# Antibody Fv variants against a Sedimenticola DUF3617 family protein

The target is a DUF3617 family protein from Sedimenticola: MSVRYAMLASVLLFTMTPAAAEDMQISPGLWEVQITSKMPMLPQPTVKSMQHCFTTGQLSPDKIMENSSNCEFSDVQSSGSELNWKMSCTGHGGSMSGTGHFESAGTSMNGTLLMTMQMQGQQITMEHQWSGKRIGDCP

The starting design, with its heavy chain (HC) and light chain (LC) each numbered sequentially: VH: QVQLLESGAELARPGASVKLSCKASGYTSEQDYAQWVRQRPGQGLEWIGAIQINTGNTRYSQKFKGKATLTADTSSSTASMQLSSLASEDSAVYYCARTTPLHEYWGQGTSVTVSS VL: DIQMTQSPSSLSASLGGKVTITCKANQDLRKYLAWYQHKPGKGPRLLIYYASTLMSGISSRFSGSGSGRDYSFSISNLEPEDAATYYCLQADTTPWTFGGGTKLEIK

Predicted structure:
């Protein structure tokens, strides 16, 4: 009796995971975002701050990266608190490939975008560290 | 062809100052940095600091704050390092490097000797 | 400042052999670690950056690996011109910091 119930519970746990896949969740609203960009050979990173209005709480790679770039996203994996993807972008003198990894605590979010391209036979990597916090309602 | 022209060897007395220079030619980059490194006799390499050529923004090792002053002249593509209040422990070979997103070019080094 | 521990401080190896040098940092470098070669009378030479990316024009006999706090550098098929002092450099956070160096002698 007990062995059969234990086996059924294990099967139910496995079957529930694929059907319950969810987008990463944030609190909608006005967010303050800071992006720190670093290149491996350079001694100084750049820091850029901006505000962004998230009108929905469900995030995907296309909503985090503005749709102004020619990027295709693949291998997208998400849960309520985590988002991972691969990307391939075209433009700016060639193609770039990359990965994204973001984590959410609801009203705060951190992430890393790692982009790689080839220029003049040399691989160039750029790292963008994204840090965001909800500061209020959208205007 | 990329070339780094370094200033010549220096012989100085204790308490004096010297200015080392590093002029680059043969490339262009929007992001161009000069880095400075030294090696004292029998010791390893020490990172001194860096300066962005086009902005003058600097970073220093804590050990060299007050000792080294980095400047750059964008029009001549020349980076300079002034070493002040020289003491015997400042006797070393000083290297300049020019660093861009794609390339890094090193000088052959400039000897500084502080005599008593 | 980030502390770098480079090992060994010296080593001796035979032509055609392979050597491995390690660097350990006191914090996560996120792969921002470079390897340099330095010979007397010459400037340092950047071999590898971002832990494993080989500079253009550098022989594939040189390789690097690692993540977090622990990084390795190897030279395979040793040649006489590989005799030099090798340094790791952490490039995660300024001020940048060299390891103590490894003097390689070829027998």

Every structure and every effect on binding described here is a computational prediction, not a measurement.

## 1. LC T53S and LC D92L

Is LC T53S with LC D92L a predicted upgrade over the starting design for binding? Yes, it is modelled as an upgrade.

In CDR-L2, LC Thr53 hydrogen bonds to target Gln123, whereas the smaller serine makes no lasting contact. In CDR-L3, LC Asp92 bonds to target Lys38 through its backbone, so leucine can replace the acidic side chain and keep that bond. These contacts do not explain the gain, and neither substitution can be credited alone. Both are carried forward into the working design.

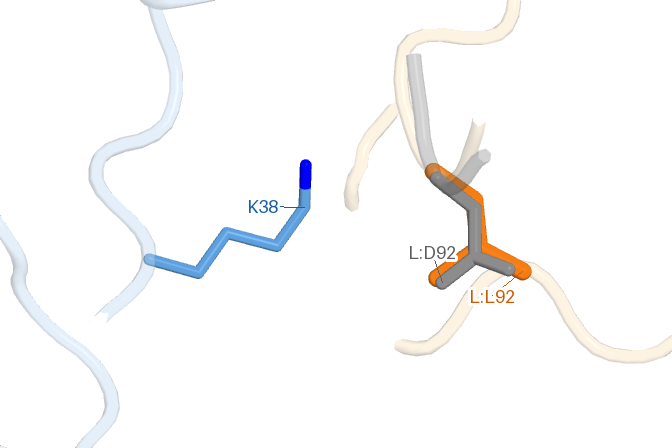
LC D92L beside target Lys38, with the old side chain in gray, the new one in orange and the target in blue. Dashes in these pictures mark polar contacts in a single prediction; a bond that most other predictions lack is treated as absent in the text.

## 2. HC Q52N and LC Y49R

Is HC Q52N with LC Y49R expected to improve or worsen binding? The prediction is that it improves it.

HC position 52, in CDR-H2, only grazes target Gln44 with either side chain. In the framework, LC Arg49 lies against target Pro40 and Met41 and hydrogen bonds to target Gln122, as the tyrosine does, but lacks the tyrosine's bond to the backbone of target Gln123.

Meanwhile, target Met41 loses contact with LC Met55 and gains LC Ala34, Tyr36 and Ala91 as neighbours. Fuller burial of this hydrophobic methionine may account for the improvement, though the roles of the two substitutions cannot be separated. Both join the working design.

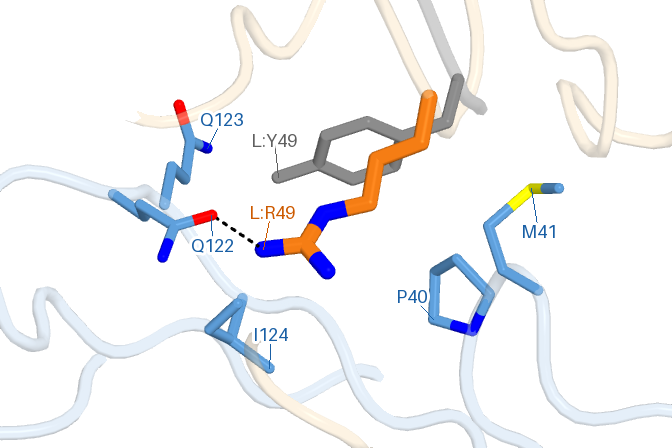
LC Y49R with target Pro40, Met41, Gln122, Gln123 and Ile124.

## 3. LC Y50T and LC W96K

Does LC Y50T with LC W96K weaken predicted binding? Yes, it does, by a wide margin.

LC Tyr50 in CDR-L2 rests against target Pro40 and Thr125, and threonine holds neither. LC Trp96 in CDR-L3 spans target Met41, Leu42 and Pro43, while lysine reaches only the proline. Contact between LC Thr94 and that proline also goes, as does the backbone bond from HC Leu102 to target Gln122. Removing aromatic surface and placing a charge beside a nonpolar loop are both plausible costs. The working design is unchanged.

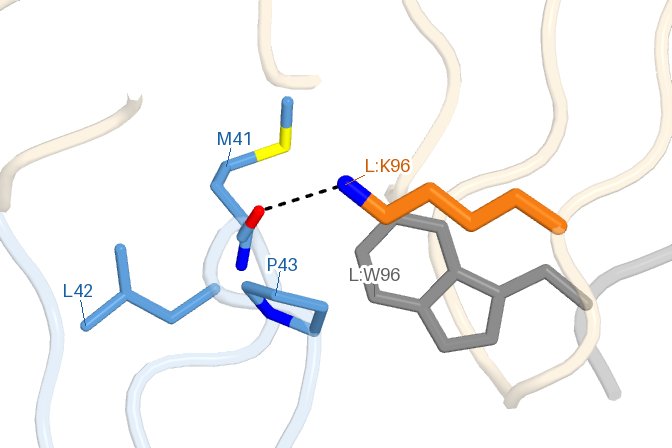
LC W96K with target Met41, Leu42 and Pro43.

## 4. LC Y50L and LC W96M

Would LC Y50L with LC W96M make the binder better? Probably not; it is predicted to be much worse.

LC Leu50 keeps the tyrosine's contact with target Pro40 but misses target Thr125. LC Met96 touches target Pro43 but gives up the tryptophan's hold on target Met41 and Leu42. Both replacements are hydrophobic, which suggests that at least one of these sites also needs the breadth of a ring. Neither is kept.

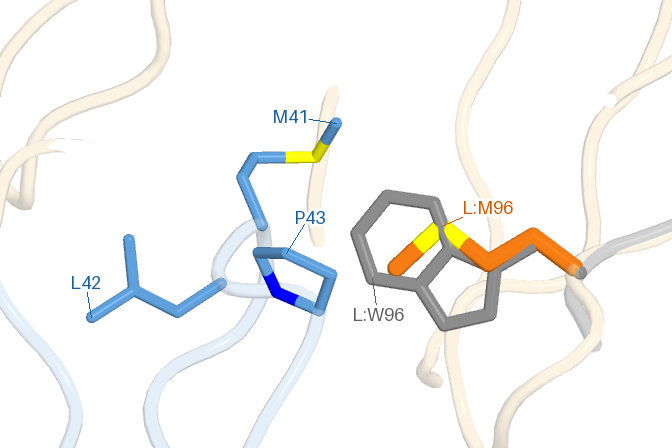
LC W96M with target Met41, Leu42 and Pro43, the old binder overlaid on the new pose.

## 5. HC Y33L and LC W96Y

Would the variant with HC Y33L and LC W96Y be preferred over the working design for engaging the target? No, the working design is expected to bind far better, and it stays.

HC Tyr33 in CDR-H1 lies along target Leu42, Pro43 and Gln44 and hydrogen bonds to the glutamine's backbone. LC Trp96 covers an overlapping stretch, target Met41 to Pro43. The variant cannot be placed reliably on the target, so its contacts are unknown. Shrinking both side chains may leave this loop poorly supported.

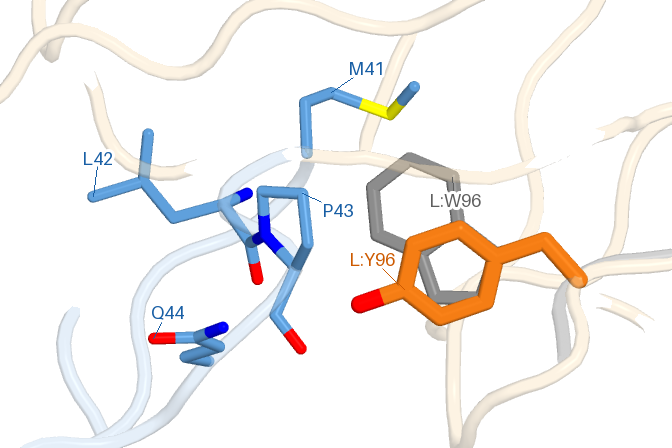
LC W96Y with target Met41 through Gln44, the variant overlaid on the earlier design's pose.

## 6. HC Y33S and LC A34K

What does HC Y33S with LC A34K do to the computed strength of the complex? It weakens it greatly.

No dependable bound arrangement emerges, so any explanation rests on the old contacts. Serine is probably too short to follow target Leu42 through Gln44 as HC Tyr33 does. LC Ala34 in CDR-L1 borders target Met41, where a long, charged lysine would likely fit badly. Both substitutions are dropped.

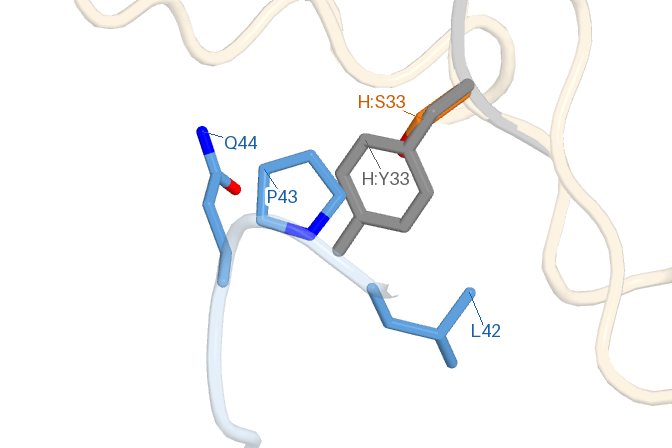
HC Y33S with target Leu42, Pro43 and Gln44, the variant overlaid on the earlier design's pose.

## 7. HC N57H and LC A91F

Is HC N57H with LC A91F an upgrade over the working design? No, it is a large downgrade in predicted binding.

HC Asn57 in CDR-H2 makes a backbone hydrogen bond to target Gln44. LC Ala91 in CDR-L3 makes one to target Lys38 and also sits against target Met41. Backbone bonds can survive a change of side chain, but a phenyl ring might crowd the methionine. That remains conjecture, since the variant's position on the target is uncertain. The working design stands.

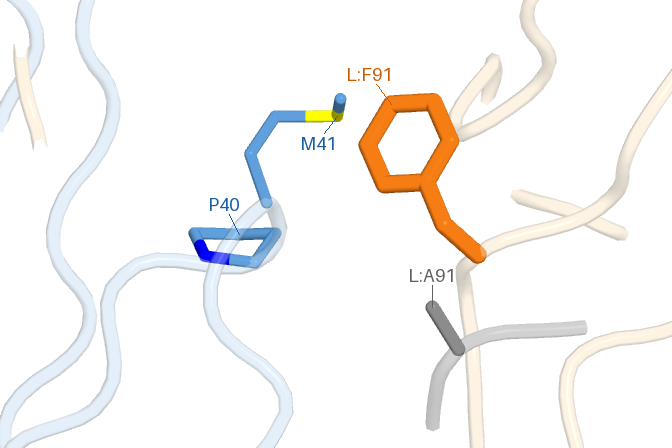
LC A91F with target Pro40 and Met41.

## 8. HC P101V and LC Y50N

Does HC P101V with LC Y50N improve or worsen modelled binding? It worsens it, though less steeply than the preceding variant does.

In CDR-H3, HC Val101 touches target Met39 just as the proline does. LC Asn50 retains target Pro40 but loses the tyrosine's contact with target Thr125. The smaller, more polar side chain may cover that patch less well, and losing proline may loosen CDR-H3. Neither substitution is carried forward.

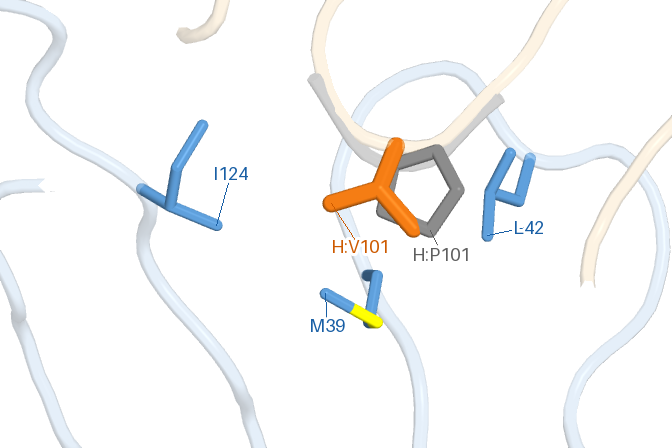
HC P101V with target Met39, Leu42 and Ile124.

## 9. HC R59Y and HC H103L

Is HC R59Y with HC H103L predicted to weaken binding? Yes, severely.

HC Arg59 in CDR-H2 leans on target Gln44. Tyrosine keeps that contact, adds target Pro43, and hydrogen bonds to target Thr46 and the backbone of target Pro45. HC His103 in CDR-H3 only brushes target Gln120 and Gln122, and leucine there has no stable partner.

The binder also shifts, bringing HC Pro101, HC Leu102 and LC Tyr32 into contact with target Met41 while HC Tyr33 and HC Asn57 lose their hydrogen bonds with target Gln44. The new contacts apparently fail to repay what is disturbed, and the working design is retained.

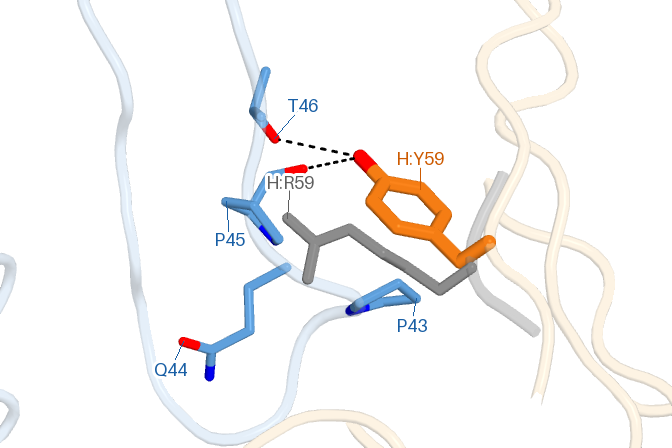
HC R59Y with target Pro43, Gln44, Pro45 and Thr46, the old binder overlaid on the new pose.

## 10. HC Y33S and LC M55N

Would HC Y33S with LC M55N make the binder better? Probably not; its computed binding is far poorer.

The variant yields no trustworthy complex. LC Met55 in CDR-L2 has only a glancing contact with target Gln122, whereas HC Tyr33 runs along target Leu42 through Gln44 and bonds to the backbone there. Losing the tyrosine is therefore the likelier cause, although it is not tested alone. The variant is set aside.

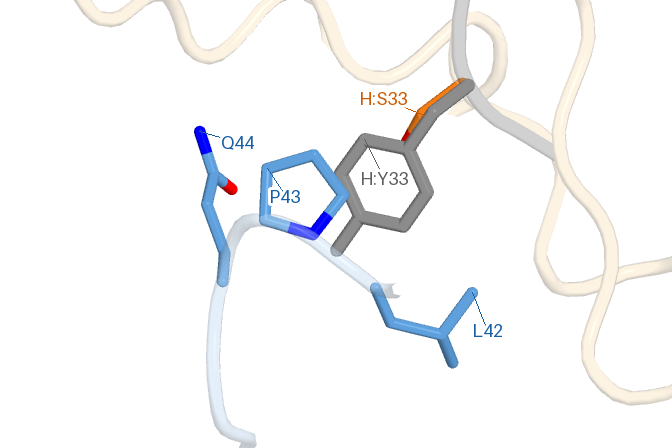
HC Y33S beside target Leu42, Pro43 and Gln44, with the variant superimposed on the earlier design's pose.

## 11. HC A50L and LC R49V

Would the variant with HC A50L and LC R49V be preferred for engaging the target? No, the working design is predicted to bind much better and is kept.

HC Leu50 in CDR-H2 meets target Pro43, as the alanine does. LC Val49 only skims target Pro40 and Met41 and cannot supply the arginine's hydrogen bond to target Gln122. The binder moves, breaking the bonds from HC Tyr33 and HC Asn57 to target Gln44 and parting LC Ala34 from target Met41. Extra bulk at one site, lost reach at the other, or both could drive that movement.

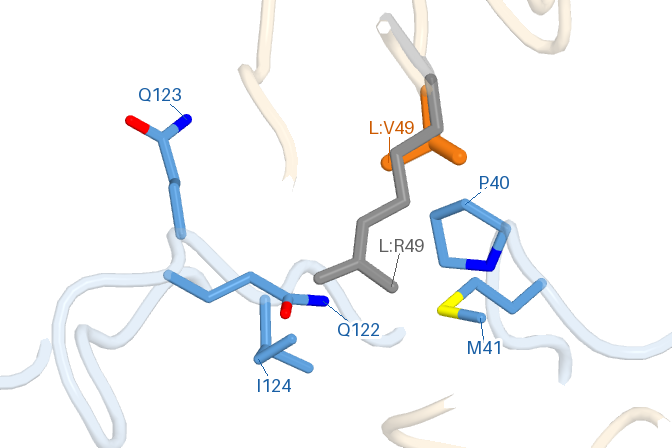
LC R49V with target Pro40, Met41, Gln122, Gln123 and Ile124.

## 12. HC Y33Q and HC P101L

What does HC Y33Q with HC P101L do to the modelled strength of the complex? It weakens it sharply.

HC Gln33 keeps the tyrosine's contacts with target Leu42, Pro43 and Gln44, including the backbone bond, and HC Leu101 still meets target Met39. The visible loss is between LC Leu46 and target Met41, which hardly explains so large a drop. A flexible glutamine may touch the same residues without fitting as snugly as a ring. Neither substitution is adopted.

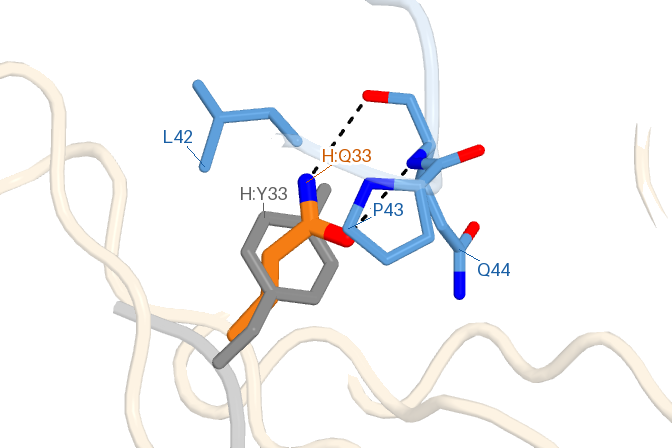
HC Y33Q with target Leu42, Pro43 and Gln44.

## 13. HC Q31V and HC Y33I

Is HC Q31V with HC Y33I an upgrade in expected binding? No, it is modelled as a major downgrade.

In CDR-H1, HC Val31 preserves the glutamine's contact with target Leu42. HC Ile33 touches only target Pro43, losing target Leu42 and Gln44 along with the hydrogen bond. Isoleucine lacks tyrosine's flat face and hydroxyl, a plausible reason for the decline, although the valine may contribute. The working design stays.

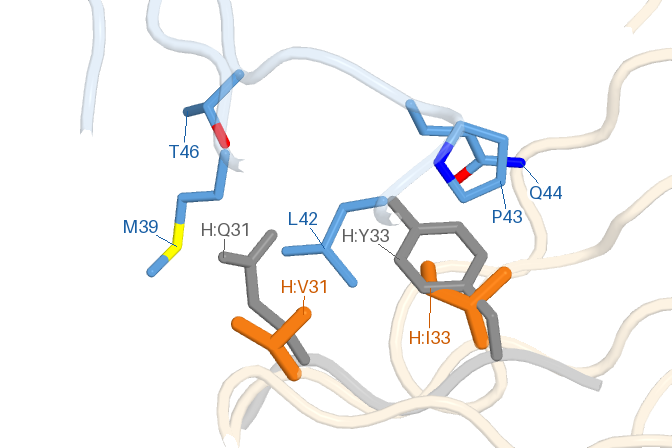
HC Y33I and HC Q31V with target Met39, Leu42, Pro43, Gln44 and Thr46.

## 14. LC Y50L and LC W96G

Is LC Y50L with LC W96G predicted to improve or worsen binding? It is predicted to worsen it greatly.

In the working design, LC Tyr50 covers target Pro40 and Thr125, and LC Trp96 supports target Met41 through Pro43. Glycine has no side chain and would presumably leave a cavity beside that loop, but the modelled complex is too uncertain to show new contacts. Both substitutions are discarded.

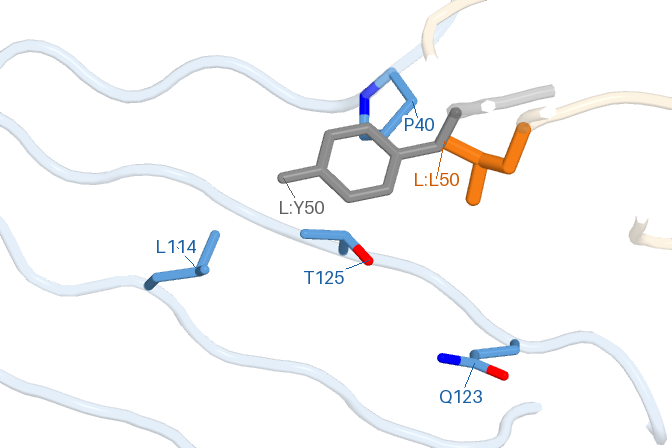
LC Y50L with target Pro40, Leu114, Gln123 and Thr125.

## 15. LC Y50L and LC S53I

Does LC Y50L with LC S53I weaken computed binding? Yes, and by a lot.

Here LC Leu50 reaches both target Pro40 and Thr125, like the tyrosine. LC Ile53 settles against target Gln123, which serine scarcely reaches, and LC Arg49 gains a bond to that glutamine's backbone. However, LC Tyr36 and LC Leu46 lose target Met41. A looser pocket around the methionine, or the missing ring, may outweigh the gains. The working design is unchanged.

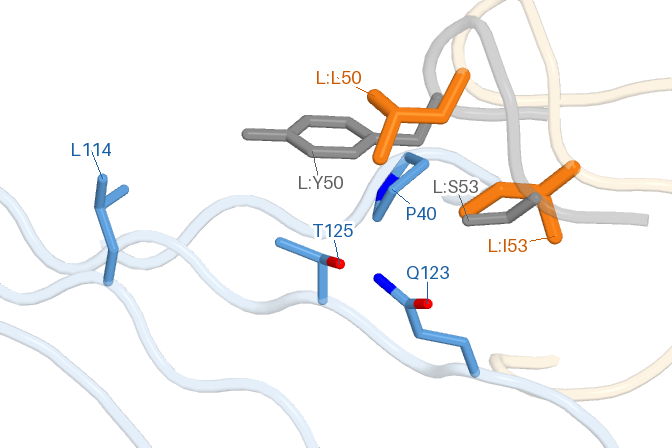
LC Y50L and LC S53I with target Pro40, Leu114, Gln123 and Thr125.

## 16. HC P101V and LC R30Y

Would HC P101V with LC R30Y make the binder better? Probably not; the prediction is far worse.

HC Pro101 rests on target Met39, and LC Arg30 in CDR-L1 forms a salt bridge with target Glu127 that neutral tyrosine cannot reproduce. The variant has no reliable placement. Because HC P101V also appears in the milder loss of variant 8, suspicion falls on the missing charge, though neither variant isolates a substitution. The pair is not kept.

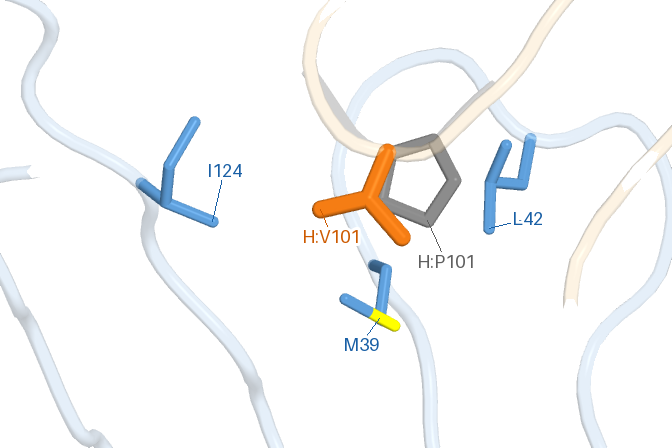
HC P101V beside target Met39, Leu42 and Ile124.

## What the target wants from a binder

The best design overall is variant 2, which carries HC Q52N, LC Y49R, LC T53S and LC D92L and is predicted to bind far better than the start, with a confidently modelled interface.

Its sequence: VH: QVQLLESGAELARPGASVKLSCKASGYTSEQDYAQWVRQRPGQGLEWIGAININTGNTRYSQKFKGKATLTADTSSSTASMQLSSLASEDSAVYYCARTTPLHEYWGQGTSVTVSS VL: DIQMTQSPSSLSASLGGKVTITCKANQDLRKYLAWYQHKPGKGPRLLIRYASSLMSGISSRFSGSGSGRDYSFSISNLEPEDAATYYCLQALTTPWTFGGGTKLEIK

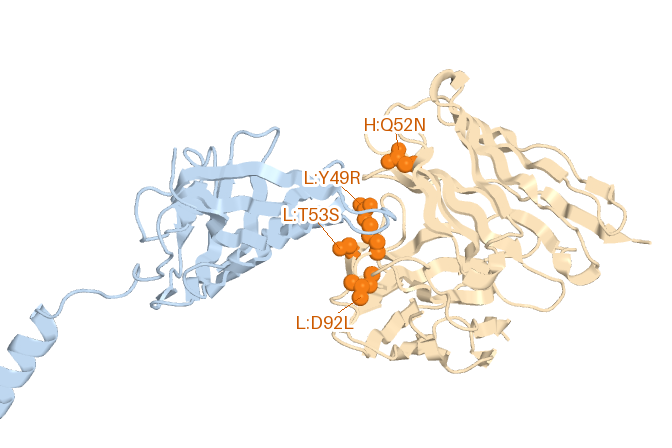
The whole final complex, with the target in pale blue, the binder in pale orange and the side chains that differ from the start as orange spheres.

The predictions favor aromatic side chains around the target's hydrophobic stretch from Pro40 to Pro43, supplied by HC Tyr33, LC Tyr50 and LC Trp96. Every variant that replaces one of them fares worse, although always alongside a second substitution. Target Met41 appears best housed by small LC Ala34 and Ala91 together with LC Tyr36, Leu46, Arg49 and Trp96 and HC Thr99. LC position 49 seems to need a long side chain that can also hydrogen bond to target Gln122.

Around this core, the favored design keeps a small HC Ala50 against target Pro43, HC Pro101 against target Met39, and a positive LC Arg30 opposite target Glu127. It also preserves the hydrogen bonds from HC Tyr33 and HC Asn57 to target Gln44. There appears to be more freedom where a side chain contributes little, as at HC position 52 and LC position 92.

The predictions argue against shrinking the aromatic residues, putting bulk or charge in place of the alanines around target Met41, and adding contacts at the edge of the interface at the expense of the hold on target Met41 or Gln44.